This page covers a small helical binder, a minibinder, against a GNAT family protein from Leuconostoc falkenbergense. GNAT proteins are typically acetyltransferases, which move an acetyl group from acetyl-CoA to a substrate.

The site poses a mixed chemical problem. Much of it is greasy strand surface: I25, I27, I38, M40 and F59 of the target are all within reach. Yet acids (D24, D42, E55) sit among those strands, and polar residues such as H37, H61 and N62 line the loops. A binder has to cover the greasy part without leaving the charges unanswered. Structures and binding outcomes on this page were all produced by a prediction model, and none were measured in the lab.

Target sequence: MSICTADWFANLVGKHNRLRETDDILILAIFDKNHNHIGMIDVATLARTNMAWGELGYFIHNQLWRQGFAFEALSALMPYLAGNAGFHRIEAHVALENYASQNLLKKLGFSFETVRKGFMFENNKWTDKAVFYRNLN

Starting design: SLSRAEQEALKEAVEAFMSGVLSVMFENTEDEGVMKEAKAAVEAVLAEVEKLEDSDLVREMISDLRGLISSIDRMIGLIERRKAR

The starting design used two of its helices. Helix 1 placed M18, L22, M25 and F26 over the target's greasy strands. Helix 3 laid L68 on F59 and L78 on I25 and A44, while R74 paired with D42 and E55.

## E15→L

E15, on helix 1 of the binder, only grazed the target's H61 and Q63. The change put a greasy side chain in place of the acid. This mutant is predicted to leave binding about the same, so E15 stayed. L15 did rest against H61, but E60 lost its contact with N62. One extra greasy contact at the rim was probably too little to matter.

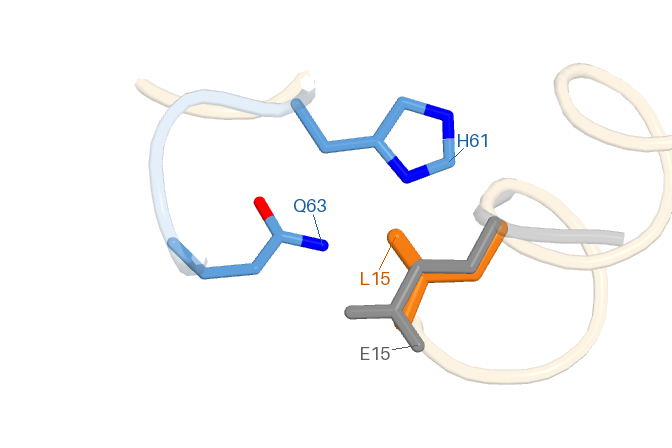
Close-up of E15→L, with the old side chain gray, the new one orange and the target's H61 and Q63 blue. Dashes in these pictures mark polar contacts in a single prediction; the text goes by what most predictions agree on, which may be fewer bonds.

## E60→R/R85→A

Both old residues made charged contacts. E60, on helix 3, touched N62 and formed a salt bridge with the target's R66; R85, at the binder's C-terminal end, formed one with D24. Binding is predicted to be essentially unchanged, and neither change was kept. R60 and A85 had no steady partner on the target, and D64 lost its packing against N62. Losing both salt bridges cost little, perhaps because such pairs are worth less where water can reach them.

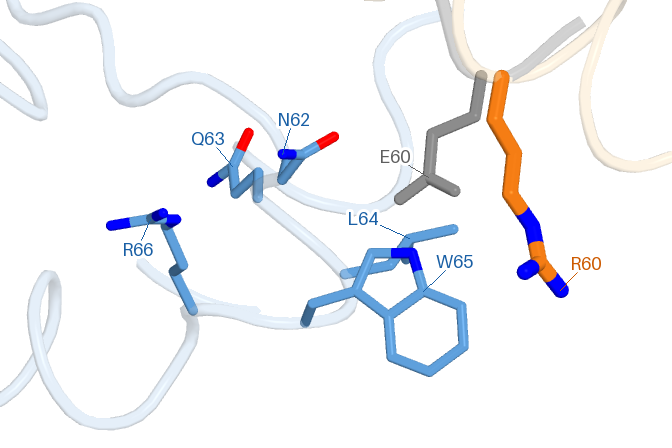
Close-up of E60→R near the target's N62 and R66.

## E15→D/T29→V

E15 still only grazed H61 and Q63. T29, in the loop after helix 1, lay against I27. Together, the two changes are predicted to strengthen binding, and both were carried into the new running best. D15 formed a hydrogen bond with H61, and V29 touched H16 as well as I27. Nearby, E30 now paired with R18 and covered L19, and the backbone of F26 bonded to H16. Valine is greasier than threonine and should suit I27 better, but the pair was never split, so neither change can take the credit alone.

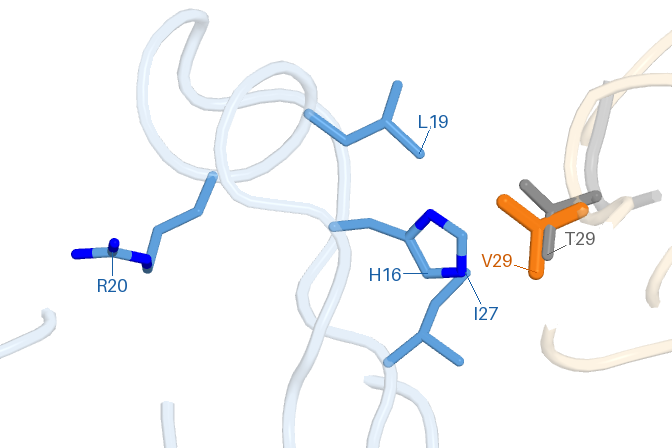
Close-up of T29→V beside the target's H16 and I27.

## E30→A/R74→Q

In the running best, E30 held a salt bridge with R18 and covered L19. R74, on helix 3, lay along D42, E55 and G57, formed salt bridges with both acids and hydrogen-bonded to the backbone of E55. This mutant is predicted to weaken binding severely, and the running best stood. A30 had no steady contact, and Q74 merely brushed G57. Glutamine has no charge to offer two acids, which probably hurt, though the loss of E30 may have contributed.

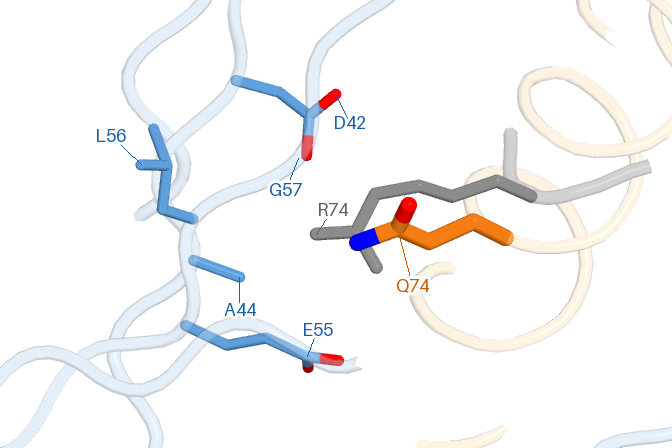
Close-up of R74→Q, with the target's D42, E55 and G57.

## R74→K

This change tested the same arginine alone, swapping it for the other long, positively charged side chain. It too is predicted to weaken binding by a large margin, so R74 remained. K74 kept salt bridges with D42 and E55, but lost the contact with G57 and the hydrogen bond to the backbone of E55. Further off, D15 lost its bond to H61 and L22 its contact with I38. Positive charge alone seems not to be enough here; arginine's larger head group can make more hydrogen bonds than lysine's.

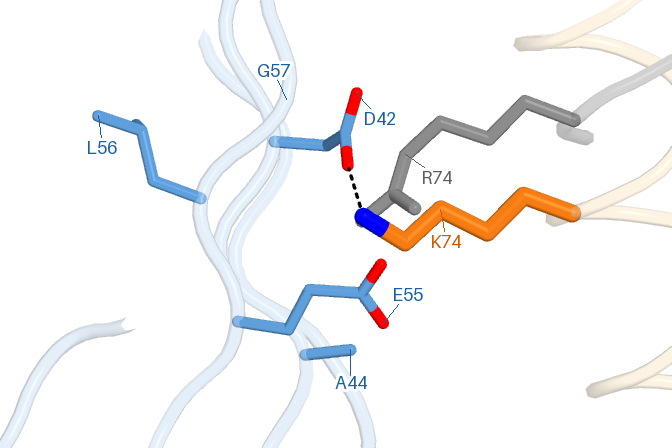
Close-up of R74→K, with the target's D42, E55 and G57.

## F26→L

F26, near the end of helix 1, touched K15, H16, I27, L28, A29 and H37, and its backbone bonded to H16. Replacing it with leucine is predicted to make no real difference to binding, and phenylalanine was retained. L26 kept the backbone bond and lay on A29, H37 and M40. It touched fewer residues, but a smaller greasy side chain apparently still served this greasy surface.

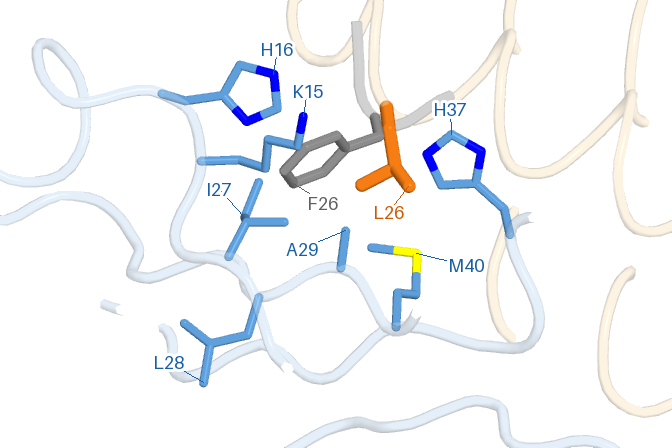
Close-up of F26→L over the target's I27, A29, H37 and M40.

## S63→Q/R74→E

S63, on helix 3, hydrogen-bonded to N62, while R74 held D42 and E55 as before. The double mutant is predicted to weaken binding drastically, and neither change went forward. Q63 had only a slight contact with N62, and E74 put a negative charge close to two others. F26 also lost its contacts with H16. Repulsion between like charges is the likeliest reason, although the part played by Q63 was not separated out.

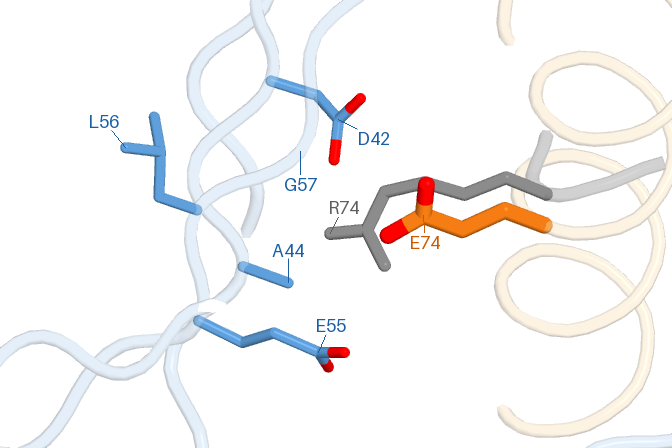
Close-up of R74→E near the target's D42 and E55.

## L68→Y

L68, on helix 3, lay against F59. Tyrosine there is predicted to weaken binding greatly, so leucine stayed. On paper Y68 looked good, since it still covered F59 and added a hydrogen bond to H61. Elsewhere, however, D15 lost its bond to H61, S19 its bond to the backbone of H37, and M25 its contact with M40. The bulkier side chain may have disturbed helix 1, but these contacts do not fully account for so large a drop.

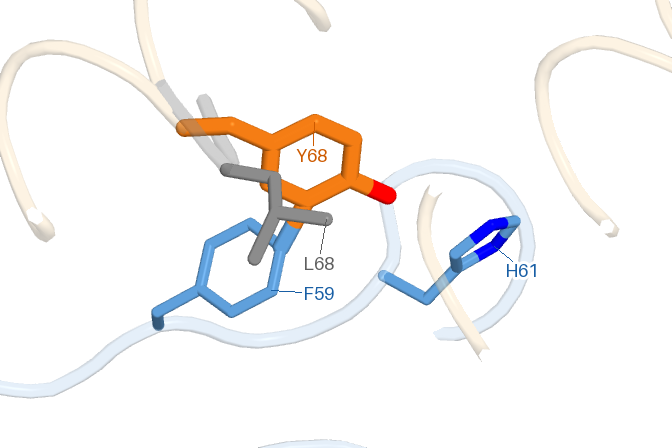
Close-up of L68→Y, with the target's F59 and H61.

## F26→Y

F26 had the same broad set of contacts as before, from K15 to H37. With tyrosine in its place, binding is predicted to hold steady, and the running best did not change. Y26 used its side chain to hydrogen-bond to the backbones of K15 and H16, and still covered I27, A29 and H37. It no longer touched L28, and D15 lost its bond to H61. The added polar group probably gained about as much as was lost.

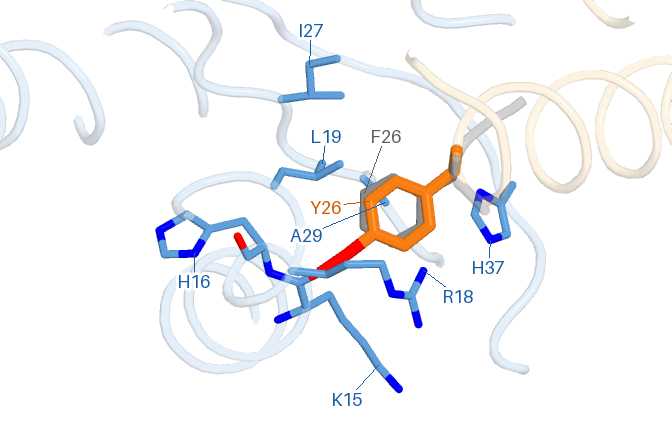
Close-up of F26→Y among the target's K15, H16, I27 and H37.

## M18→I

M18, on helix 1, had only a marginal contact with H61 in the running best. The isoleucine mutant is predicted to strengthen binding, and it became the new running best. I18 lay against both F59 and H61, with no other contact altered. The likely reason is simple: more greasy surface was in use beside an aromatic ring.

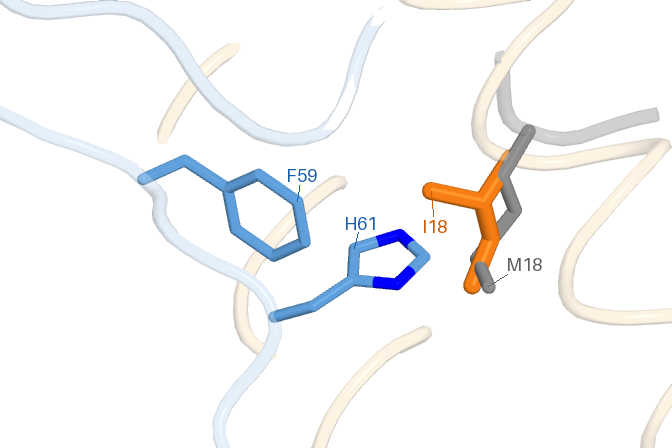
Close-up of M18→I, with the target's F59 and H61.

## L78→Y/R82→E

Both residues sit late in helix 3, where L78 covered A44 and R82 lay along D24. This pair of changes is predicted to weaken binding sharply, and it was dropped. Y78 moved onto I25, and E82 had no steady contact. R74 also lost its packing on D42 and E55 and its bond to the backbone of E55. An acid at 82 is a poor match for D24, and the disturbance at R74 probably did harm, but the two changes cannot be told apart.

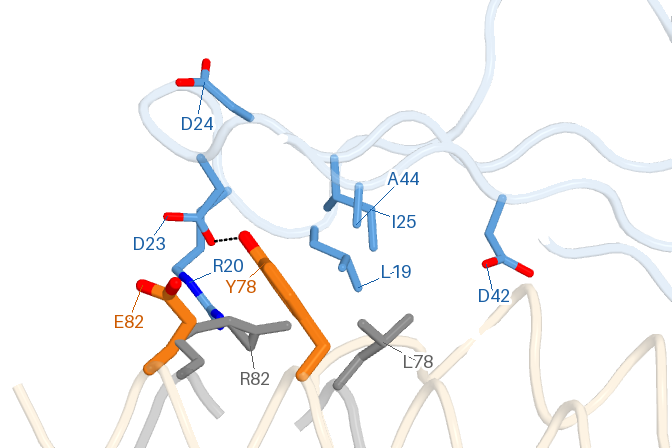
Close-up of L78→Y/R82→E, with the target's D24, I25 and A44.

## E30→D

E30, in the loop after helix 1, paired with R18 and covered L19. Shortening it to aspartate is predicted to have next to no effect on binding, and glutamate was kept. D30 held the salt bridge but no longer reached L19, which R82 now touched instead. Keeping the negative charge opposite R18 may be what preserved the result.

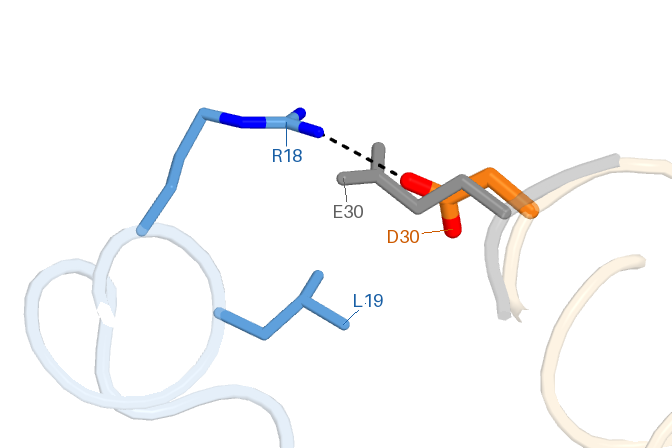
Close-up of E30→D, with the target's R18 and L19.

## I18→L/V29→T

I18 covered F59 and H61, and V29 lay on I27. The second change restored the starting design's threonine. Together they are predicted to weaken binding heavily, and the running best kept isoleucine and valine. L18 just grazed H61 and lost F59, while T29 still touched I27. D73 gained contacts with E122 and the backbone of N123, which evidently did not compensate. The loss at F59 is a plausible cause, but the share of each change is unknown.

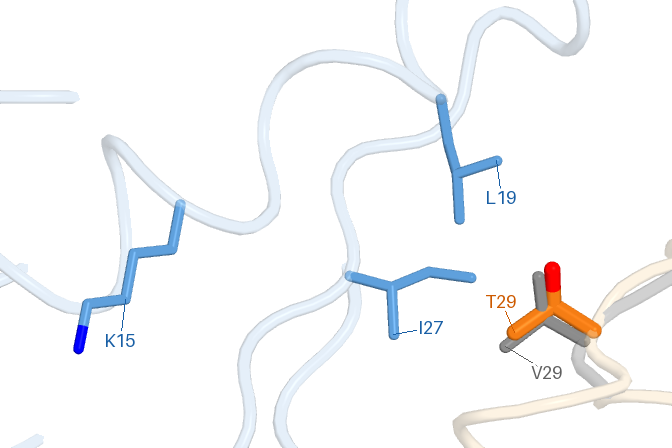
Close-up of V29→T, with the target's I27.

## S71→Y

S71, on the inner face of helix 3, made only faint contact with M40 and F59. Its replacement by tyrosine is predicted to strengthen binding, and Y71 joined the running best. The new side chain spread over M40, D42, Y58 and F59 and hydrogen-bonded to D42. L22 gained contact with M40, while M75 lost it. A large aromatic side chain with a polar end probably suits a spot where greasy residues meet an acid.

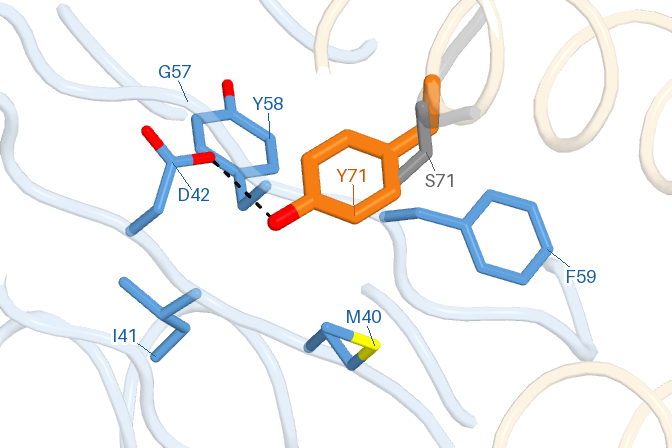
Close-up of S71→Y, with the target's M40, D42, Y58 and F59.

## L22→K

L22, in the middle of helix 1, touched H37, I38, G39, M40 and F59. The lysine mutant is predicted to weaken binding very markedly, so leucine stayed. K22 hydrogen-bonded to the backbones of H37 and I38 but covered only H37 and F59, and S19 lost its own bond to the backbone of H37. A charged side chain probably pays a high price for sitting in a greasy patch, even with new hydrogen bonds.

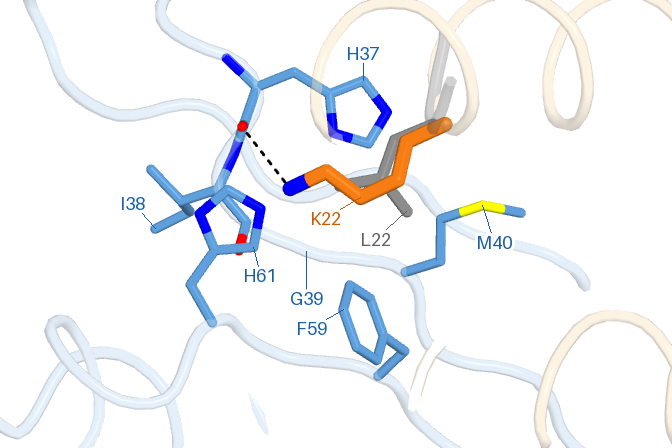
Close-up of L22→K, with the target's H37, I38, M40 and F59.

## D15→F

By now D15 simply lay against H61. Phenylalanine in its place is predicted to leave binding much as it was, and aspartate was retained. F15 touched I38 as well as H61. As with the earlier leucine, extra greasy contact at this edge seems to have brought little.

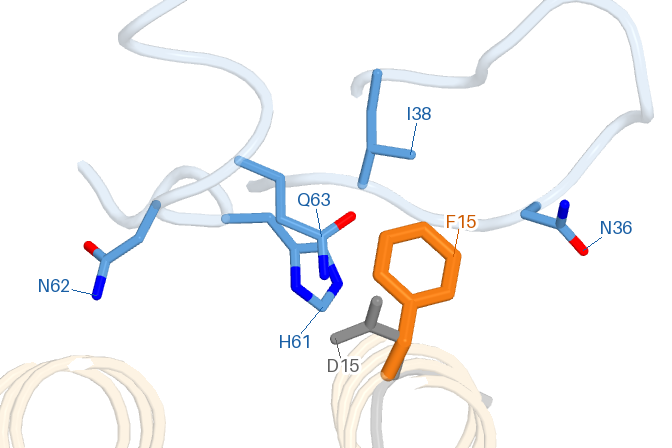
Close-up of D15→F, with the target's I38 and H61.

## Y71→E

Y71 covered M40, D42, Y58 and F59 and hydrogen-bonded to D42. Glutamate there is predicted to weaken binding profoundly, and tyrosine was kept. E71 still touched Y58 and F59 and bonded to the backbone of Y58, but it lost M40 and put its negative charge near D42. Repulsion, together with the lost greasy cover, is the likely reason.

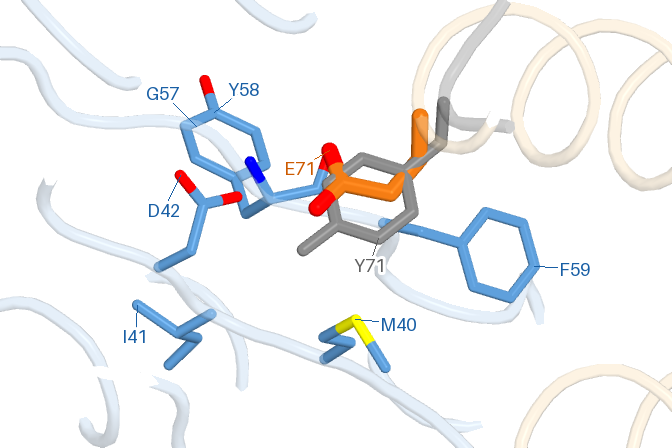
Close-up of Y71→E, with the target's M40, D42, Y58 and F59.

## I18→T/R81→P

I18 lay on F59 and H61, and R81, late in helix 3, formed a salt bridge with E55. The double mutant is predicted to weaken binding, though less severely than the worst changes, and it was not adopted. T18 still touched F59 and H61. P81 had no steady contact, and F26 and V29 both lost H16. Proline tends to break helices and cannot pair with an acid, so it may be the main culprit, but this was not tested alone.

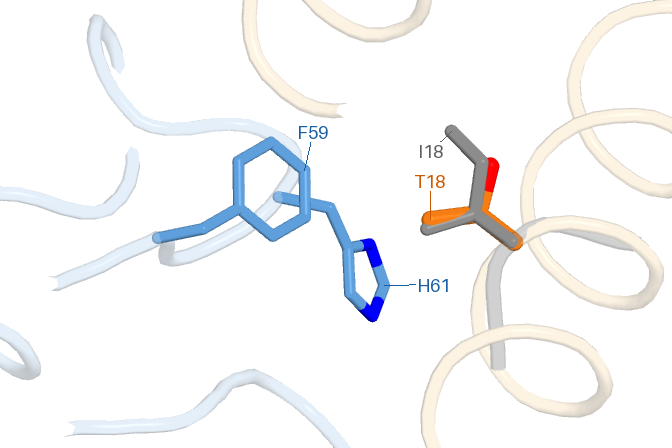
Close-up of I18→T, with the target's F59 and H61.

## M25→V

M25, on helix 1, covered M40. Valine is predicted to keep binding at about the same level, and methionine stayed in the running best. V25 still lay on M40, F26 exchanged L28 for L12, and L78 lost I25. A smaller greasy side chain seems to have been sufficient here.

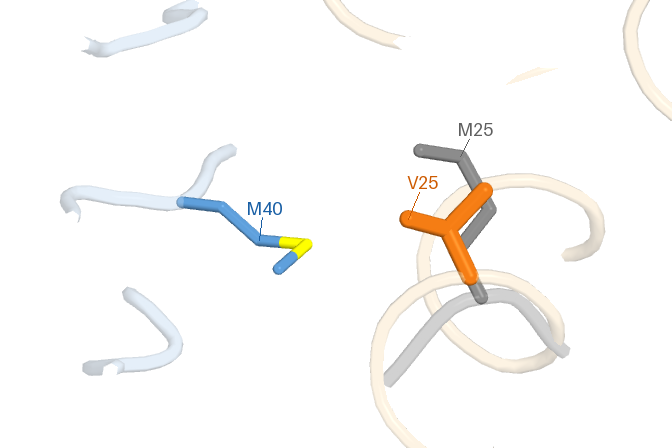
Close-up of M25→V, with the target's M40.

## The best design

The best design overall was the S71→Y mutant, which differs from the start by E15→D, M18→I, T29→V and S71→Y. It is predicted to bind far more strongly than the starting design.

Final design: SLSRAEQEALKEAVDAFISGVLSVMFENVEDEGVMKEAKAAVEAVLAEVEKLEDSDLVREMISDLRGLISYIDRMIGLIERRKAR

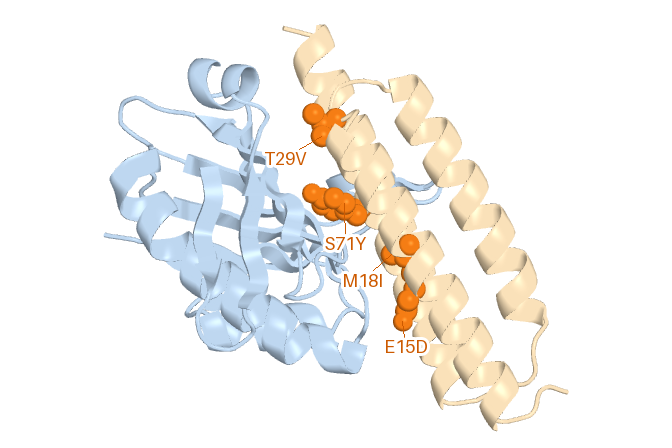
The whole final complex, with the target pale blue, the binder pale orange and the side chains that differ from the start shown as orange spheres.

## What this target wants from a binder

The predictions favor arginine at 74 above all, facing D42 and E55. Lysine alone was much worse there, and glutamine and glutamate failed in double mutants. At 71 they favor tyrosine, which covers greasy surface and bonds to D42; serine was weaker and glutamate much weaker.

Leucine is favored at 22 and 68, where lysine and tyrosine, respectively, were costly. Isoleucine at 18 beat methionine; leucine and threonine there appeared only in losing pairs. Valine at 29 looks helpful, but it was always changed alongside another residue.

Other positions are more forgiving. Position 26 accepted phenylalanine, leucine or tyrosine, and 25 accepted methionine or valine. Position 30 took either acid, and 15 tolerated quite different side chains. The salt bridges of E60 and R85 seemed dispensable when removed together.

The predictions advise against placing acids near D42 and E55, or a charge in the greasy patch under L22. Proline at 81 and an acid at 82 also look risky, though each was seen only with a second change. New contacts alone are a poor guide: L68→Y and L22→K both gained hydrogen bonds and were still predicted to bind far less well.